# Substitutions in a minibinder for a dephospho-CoA kinase domain protein

Target sequence: MKKVIRRKNPWVKGKPAQIHIEIVPHNPNWLIQFNEQKSLIQNALSDIALSIEHIGSTAVAGLAAKPIIDIDLIIENPKDESSYIPQLEALGYELIIREPSWYQHRMLKLSNPMVNLHVFGKKLSRTLAPPIIQAMVNNTS

Starting binder sequence: REPSAAEYIELLREAEREGYDPDVTRPIFYFAFRALKRPSFSLEEKEELLRVLKAYEGEFPFFIQ

Here is the predicted structure of the unmutated complex.
Amino acid sequence: MKKVIRRKNPWVKGKPAQIHIEIVPHNPNWLIQFNEQKSLIQNALSDIALSIEHIGSTAVAGLAAKPIIDIDLIIENPKDESSYIPQLEALGYELIIREPSWYQHRMLKLSNPMVNLHVFGKKLSRTLAPPIIQAMVNNTS
Amino acid sequence: REPSAAEYIELLREAEREGYDPDVTRPIFYFAFRALKRPSFSLEEKEELLRVLKAYEGEFPFFIQ
Repeated sequence: MKKVIRRKNPWVKGKPAQIHIEIVPHNPNWLIQFNEQKSLIQNALSDIALSIEHIGSTAVAGLAAKPIIDIDLIIENPKDESSYIPQLEALGYELIIREPSWYQHRMLKLSNPMVNLHVFGKKLSRTLAPPIIQAMVNNTS
Repeated sequence: REPSAAEYIELLREAEREGYDPDVTRPIFYFAFRALKRPSFSLEEKEELLRVLKAYEGEFPFFIQ
């Protein structure tokens, strides 16, 4: 009989209460806020930060969105939390999500401005998306 | 080639309908979320893709909240 392996709880501090955040018209200040956070993160992590990218709906000019800035941070070794978590905490970020089985994903949250900072290992950029997604597109189209 | 907005939407709907393993659905969701920036998508297509992505926000931690 095969054992069912349950997925580990990803919430570091328990699942947060759901809060409704209103969608608002695109705000050009979101890019400015991203660039400010990028500079702070780059300075705090130095060579550890391999890539810092503005993603998601606030990265799209003209797109109404929740005012939450989504950032991808790629580092060499997300398992080595002492190498980056304290530095991000010093900037005000709080570790909320740990999902080692998904490209060593961590997510940290900043409250003002509202930021979701996604941390991934280097493999995310090289192994993922086009072959498996392309195969699924070919089957479903 | 890169999936169109409509193809991402269909992949997301199929993943929900078929109950795909999270190890399959997370890449679909993540790359669709990153694709919102593509200049080749019209604003209307980006709005529809975002609406579909929001239907899954409770299934995946903090991708669009």

The target is a dephospho-CoA kinase/protein folding accessory domain-containing protein from Gammaproteobacteria, possibly just one domain of it. All structures and binding effects described here are computed, not measured.

The 65-residue binder starts with its second helix lying across target I55, G56, S57, W102 and F120, beside the acidic D70 and D72. Its first helix meets target M136, its third meets target V60 and L63, and its tail reaches target W11 and I97. Each round alters the parent sequence, the best design so far. Substitutions always refer to the binder.

## Round 1: L11M and L36V

Together, L11M and L36V are predicted to bind worse than the parent sequence. In the first helix, methionine trades leucine's contact with target M136 for I133 and V137. In the second, binder L36 rests against target G56 and S57, whereas valine only grazes target V60. The shorter side chain may leave a gap, though either substitution could be responsible.

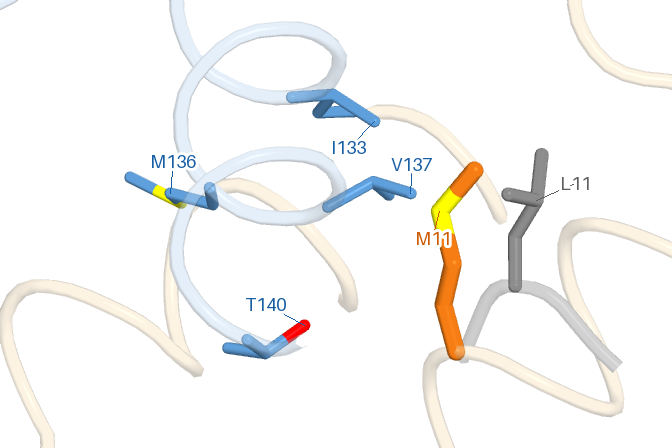
L11M is shown with the old side chain in gray, the new one in orange, and target I133, M136, V137 and T140 in blue. Only one of the repeated predictions is pictured each time, with dashes for its possible hydrogen bonds; some don't hold up in repeat predictions, and the text doesn't count them.

## Round 2: E7V

E7V ranks about level with the parent sequence and is not kept. The glutamate, in the first helix, hardly reaches target V137, while valine settles against target M136. Binder F31 meanwhile loses touch with target A129. The added nonpolar contact brings no evident net benefit.

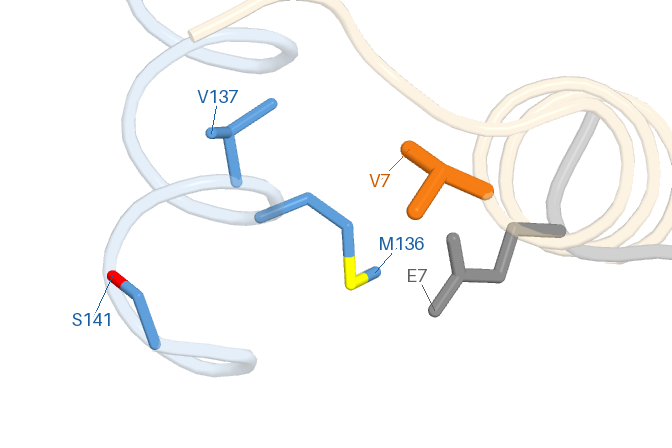
E7V is shown near target M136, V137 and S141.

## Round 3: F31L and K46E

Combining F31L with K46E is predicted to destabilize the complex severely. In the parent sequence, F31 of the second helix lies against target L128, A129 and I133, and K46 of the third touches target V60. The variant cannot be placed reliably, so its contacts are unknown. Losing the broad aromatic surface and reversing a charge are both plausible causes.

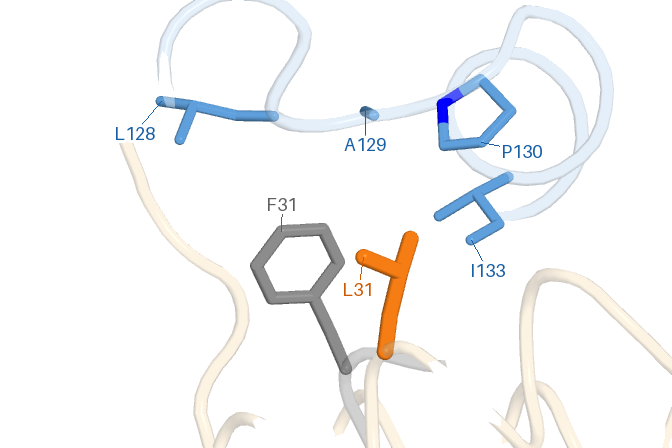
F31L is shown with target L128, A129, P130 and I133.

## Round 4: F33K and L36G

F33K with L36G ranks far lower. The original side chains, both in the second helix, cover adjoining ground: binder F33 meets target I55, G56 and D70, and binder L36 meets target G56 and S57. No dependable arrangement emerges for the variant. The pair probably removes useful nonpolar cover, and glycine may also loosen the helix.

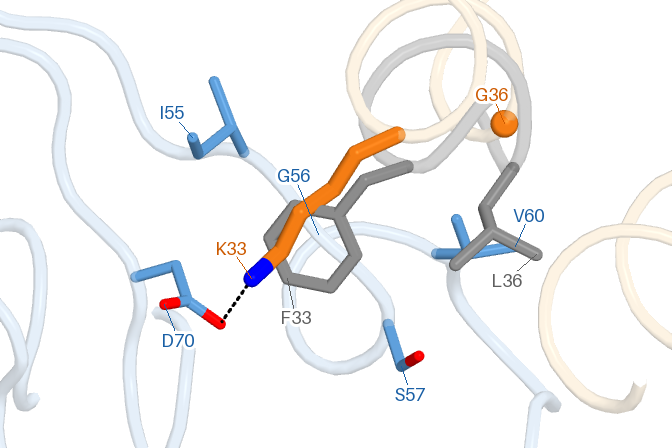
F33K and L36G appear beside target I55, G56, S57, V60 and D70.

## Round 5: E14A and R34L

E14A and R34L are expected to leave affinity about the same, and neither is carried forward. Binder position 14, in the first helix, has no lasting contact in either form. Binder R34, in the second, forms salt bridges with target E53 and D72. Leucine gives these up but still touches target I55 and adds R126. The bridges appear dispensable, or the new packing offsets their loss.

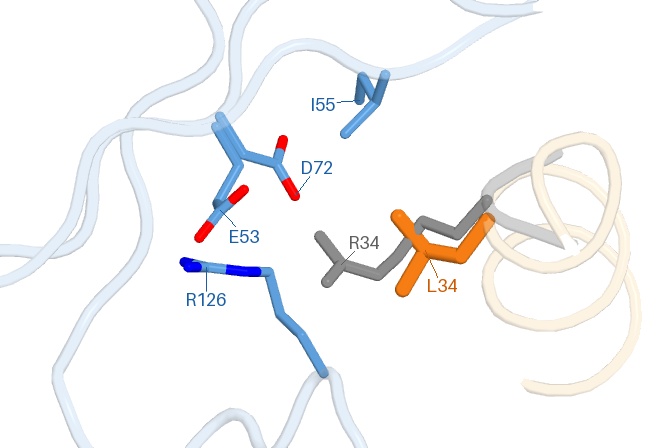
R34L is shown among target E53, I55, D72 and R126.

## Round 6: Y30W and F33K

Pairing Y30W with F33K is predicted to diminish binding. Binder Y30, in the second helix, hydrogen-bonds to target D72 and nestles against W102, F120 and L124. Tryptophan contacts target W102, H118 and F120 but lacks that bond. Binder K33 replaces the phenylalanine's packing with a salt bridge to target D70, while binder R34 loses its bridge to target E53. The new charge pair seems too little to repay these losses.

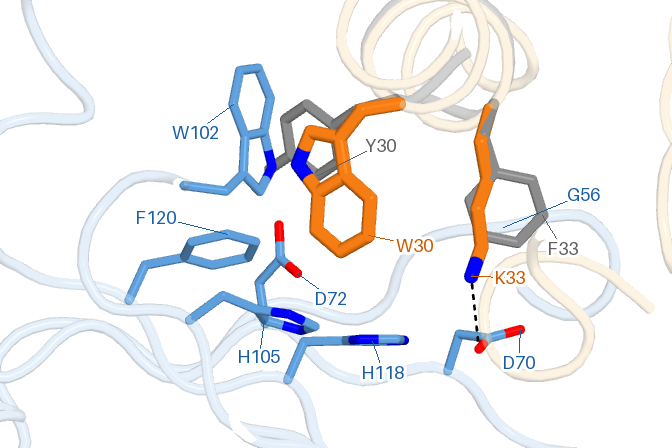
Y30W and F33K are shown with target D70, D72, W102, H118 and F120.

## Round 7: Y30H and L36W

Y30H plus L36W is expected to reduce affinity sharply. The modelled placement is too uncertain to reveal new contacts. Histidine may be too short to reproduce tyrosine's bond to target D72, and tryptophan may be too bulky for leucine's place against target G56 and S57.

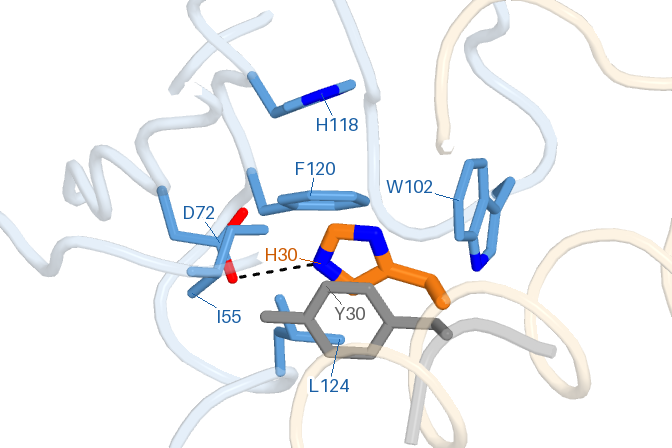
Y30H appears with target I55, D72, W102 and F120.

## Round 8: I28W and R34W

The variant carrying I28W and R34W ranks lower. At position 28 in the binder's second helix, contact shifts from target I133 to P130 and I132. Binder W34 lies against target I55 and D72 without arginine's salt bridges. Leucine lost those bridges at no clear cost in round 5, so the bulk of one or both tryptophans is the likelier problem.

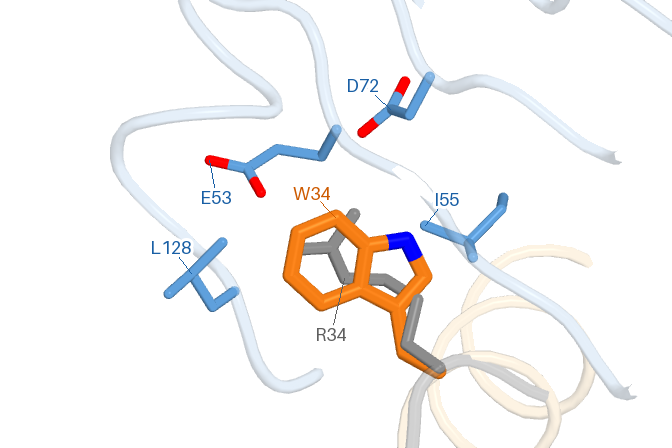
R34W is shown beside target E53, I55, D72 and L128.

## Round 9: Y30R and K46T

With Y30R and K46T, the design is predicted to bind worse. Its position on the target is uncertain, so contacts cannot explain the result. Arginine could in principle pair with target D72, but it has no aromatic ring to set against W102 and F120. Threonine has less reach than the lysine that touches target V60.

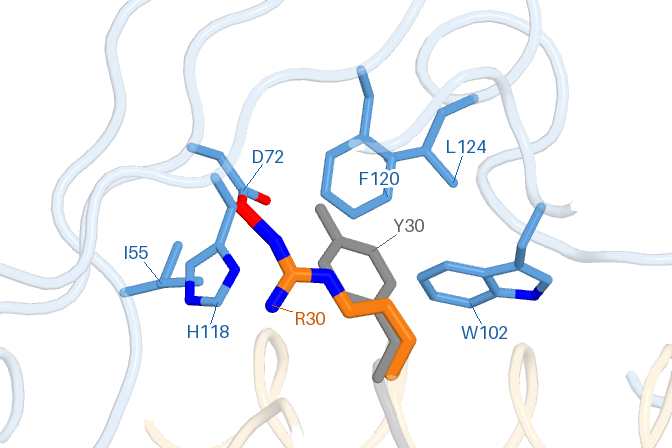
Y30R is shown with target D72, W102, H118 and F120.

## Round 10: L50H and F62E

Together, L50H and F62E are predicted to stabilize the complex, and both enter the parent sequence. In the third helix, histidine keeps leucine's contacts with target S57 and L63. In the tail, phenylalanine's contact with target N116 gives way to a glutamate that pairs with target R7 and touches I97, although the like-charged target E99 is close. Binder D21 and D23 also gain salt bridges to target R6. Better charge matching may explain the gain, but neither substitution is tested alone.

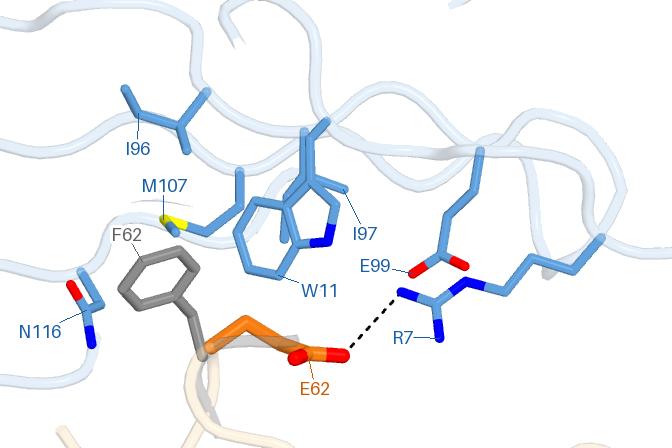
F62E is shown among target R7, W11, I97, E99 and N116.

## Round 11: L11I and L36N

L11I with L36N ranks far below the new parent sequence. Isoleucine preserves leucine's contacts with target I133 and M136. Asparagine, however, only brushes target G56 and V60, losing leucine's fit against G56 and S57. The salt bridges to target R6 also disappear. As in round 1, the contacts suggest that a shorter side chain at binder position 36 covers this surface poorly.

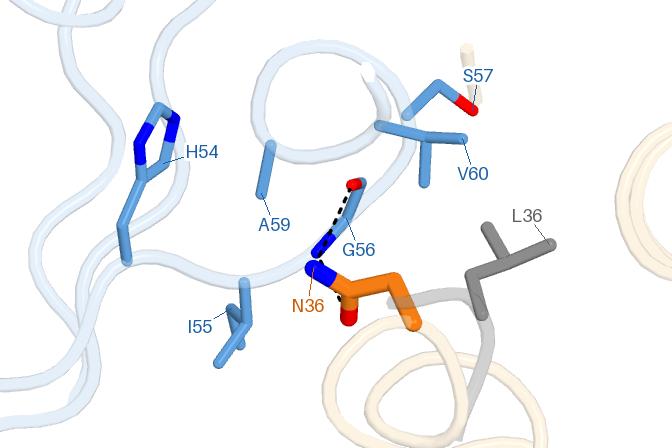
L36N appears near target G56, S57, A59 and V60.

## Round 12: F31V and L36F

F31V and L36F are predicted to diminish binding greatly. Binder F31 spans target L124, L128, A129 and P130, whereas valine reaches only I133. Binder F36 retains target G56 and S57 and adds V60 and L63. Those extra contacts do not rescue the pair, perhaps because the ring at position 31 matters more, or because the larger residue at 36 strains the fit.

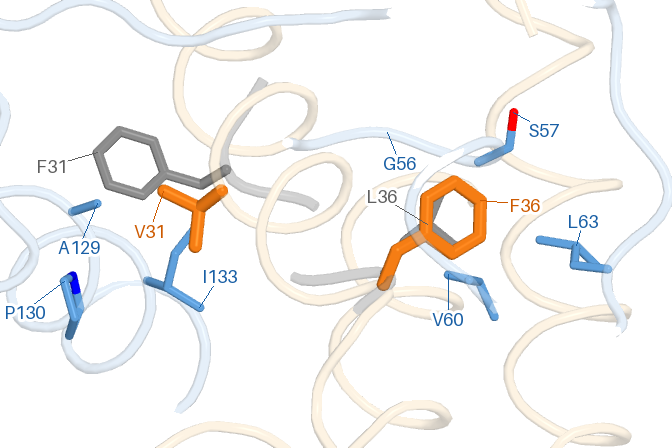
F31V and L36F are shown with target G56, S57, V60, L63, A129, P130 and I133.

## Round 13: P27D and K37P

P27D combined with K37P is expected to enhance affinity, and the pair is carried forward. In the second helix, binder P27 touches target P130, while aspartate hydrogen-bonds to target W102. In the following loop, binder P37 keeps lysine's contact with target A59 but loses its salt bridge to E53 and its bond to the H54 backbone.

Binder F33 gains a backbone-to-backbone hydrogen bond with target G56, and binder F31 reaches target T127, although the bridges to target R6 are lost. Removing a helical proline and stiffening the loop may seat the helix better, but the effects cannot be separated.

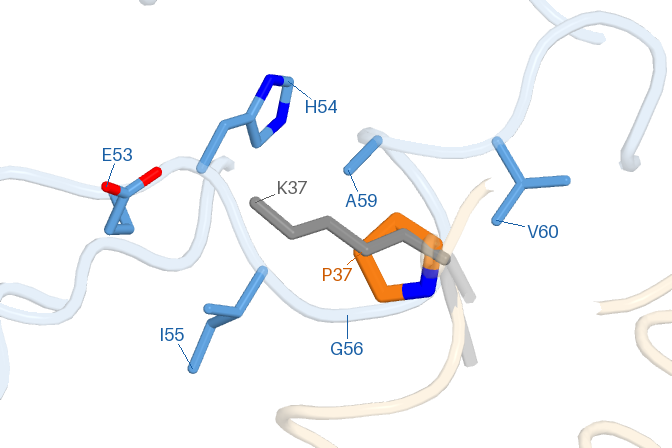
K37P is shown beside target E53, H54, G56 and A59.

## Round 14: H50Y

H50Y makes little difference to predicted binding, so histidine stays. Tyrosine maintains the contacts with target S57 and L63 and extends to A65. This spot seems to have room for a larger ring without rewarding it.

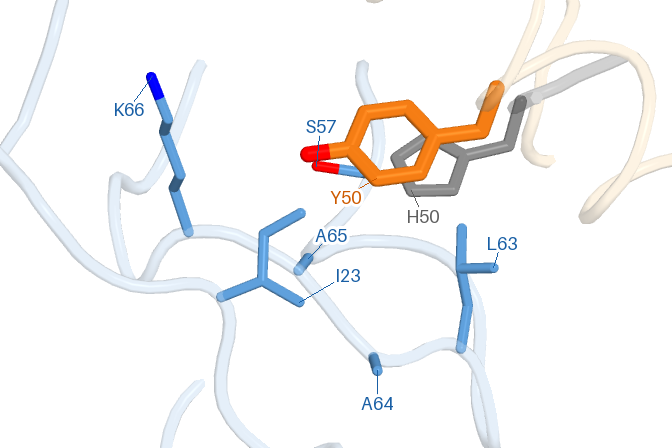
H50Y appears with target S57, L63 and A65.

## Round 15: Y30F and Q65E

Y30F together with Q65E is predicted to destabilize the complex. Phenylalanine still lies against target I55, W102 and F120 and adds H118, but it has no hydroxyl to bond with D72. At the binder's C-terminus, a backbone hydrogen bond with target K66 is exchanged for a salt bridge to target K109. A need for the tyrosine hydroxyl would fit every position 30 variant, though Q65E may share the blame.

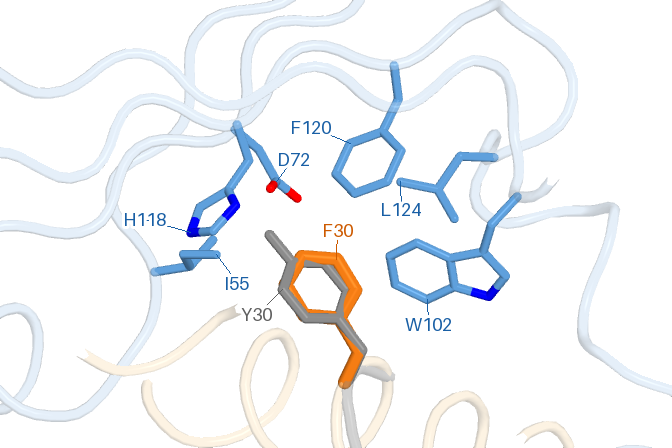
Y30F is shown among target I55, D72, W102, H118 and F120.

## Round 16: R26Q

For R26Q, expected affinity is essentially unchanged, and the parent sequence stands. Arginine, in the second helix, forms a salt bridge with target E99 and leans on W102. Glutamine keeps both partners, with a hydrogen bond replacing the bridge. A neutral polar side chain apparently serves about as well as a charged one.

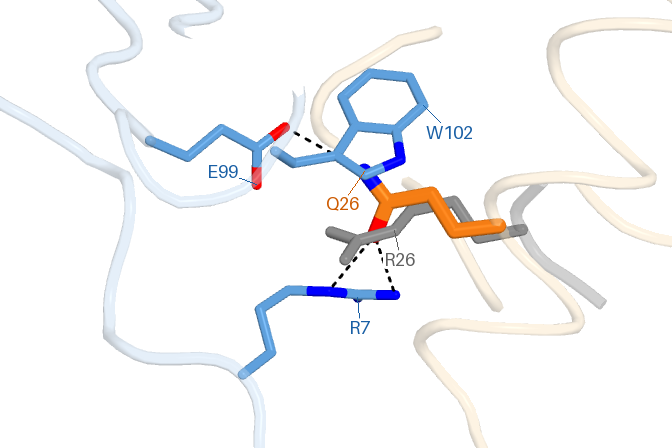
R26Q is shown with target R7, E99 and W102.

## Round 17: F63L

F63L is predicted to boost binding and joins the parent sequence. Both side chains at this tail position touch target W102, but with leucine a backbone hydrogen bond to target H118 appears. Binder Y8 also comes into contact with target I133. The gain belongs to this substitution alone, possibly because the smaller side chain lets the tail settle into hydrogen-bonding range.

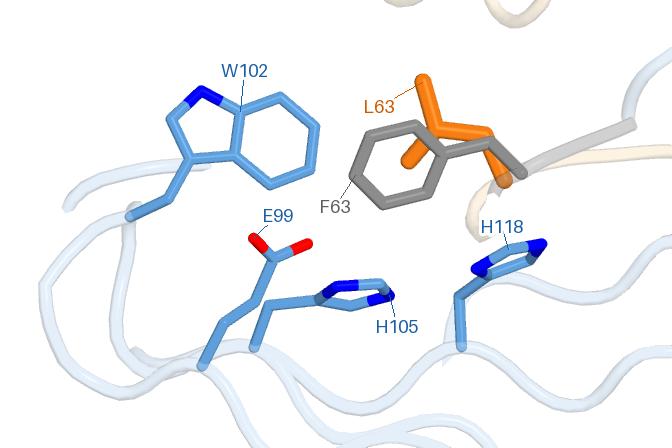
F63L appears beside target E99, W102, H105 and H118.

## Round 18: E47D

E47D ranks about the same as the parent sequence and is not adopted. Either acidic residue in the third helix rests against target L63, and binder Q65 picks up a contact with target I21. This small change in side-chain length seems unimportant.

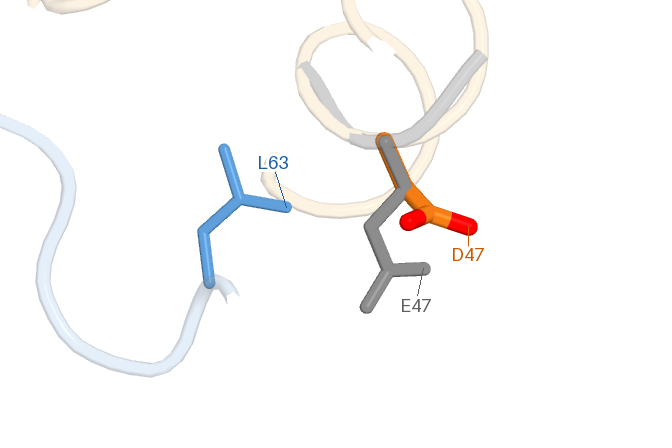
E47D is shown next to target L63.

## The best design

The top-ranked sequence: REPSAAEYIELLREAEREGYDPDVTRDIFYFAFRALPRPSFSLEEKEELHRVLKAYEGEFPELIQ

This design carries P27D, K37P, L50H, F62E and F63L. It ranks far higher than the starting binder, and its interface is predicted with confidence.

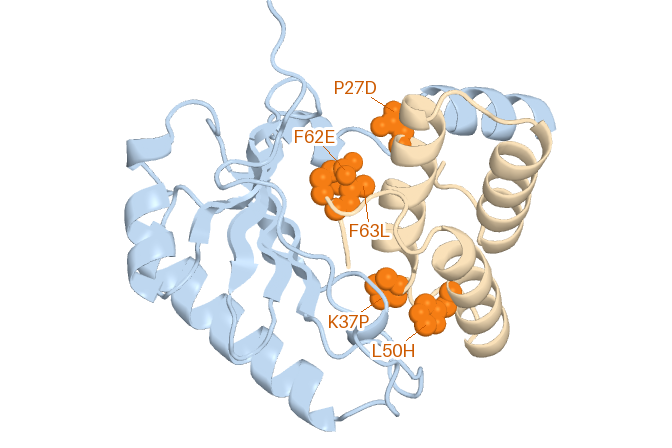
The whole final complex is shown with the target in pale blue, the binder in pale orange, and side chains that differ from the start as orange spheres.

## What this target wants from a binder

The predictions favor an interface built on the binder's second helix. Tyrosine at 30 offers a ring to target W102, H118 and F120 and a hydroxyl to D72. Phenylalanine at 31 covers target L124 and T127 through P130. Phenylalanine at 33 and leucine at 36 cover target I55 through S57. Every variant altering these positions ranks lower, but each carries two substitutions, so the individual preferences are inferred.

Around that core, the clearest preference is leucine over phenylalanine at binder position 63, against target W102 and H118. Two pairs are also favored: binder D27, bonded to target W102, with P37 in the loop, and binder H50 with E62. In the final model, binder E62 lies against target W11 and I97 without its earlier bridge to R7, so that bridge may not be essential.

The predictions are more permissive at binder positions 7, 14, 26, 34, 47 and 50, each of which accepts an alternative with little change. They argue against replacing Y30, shrinking F31, putting lysine at 33, making L36 smaller, polar or aromatic, and placing tryptophan at both 28 and 34. Added salt bridges and extra packing do not make up for disturbing the core in any variant modelled here.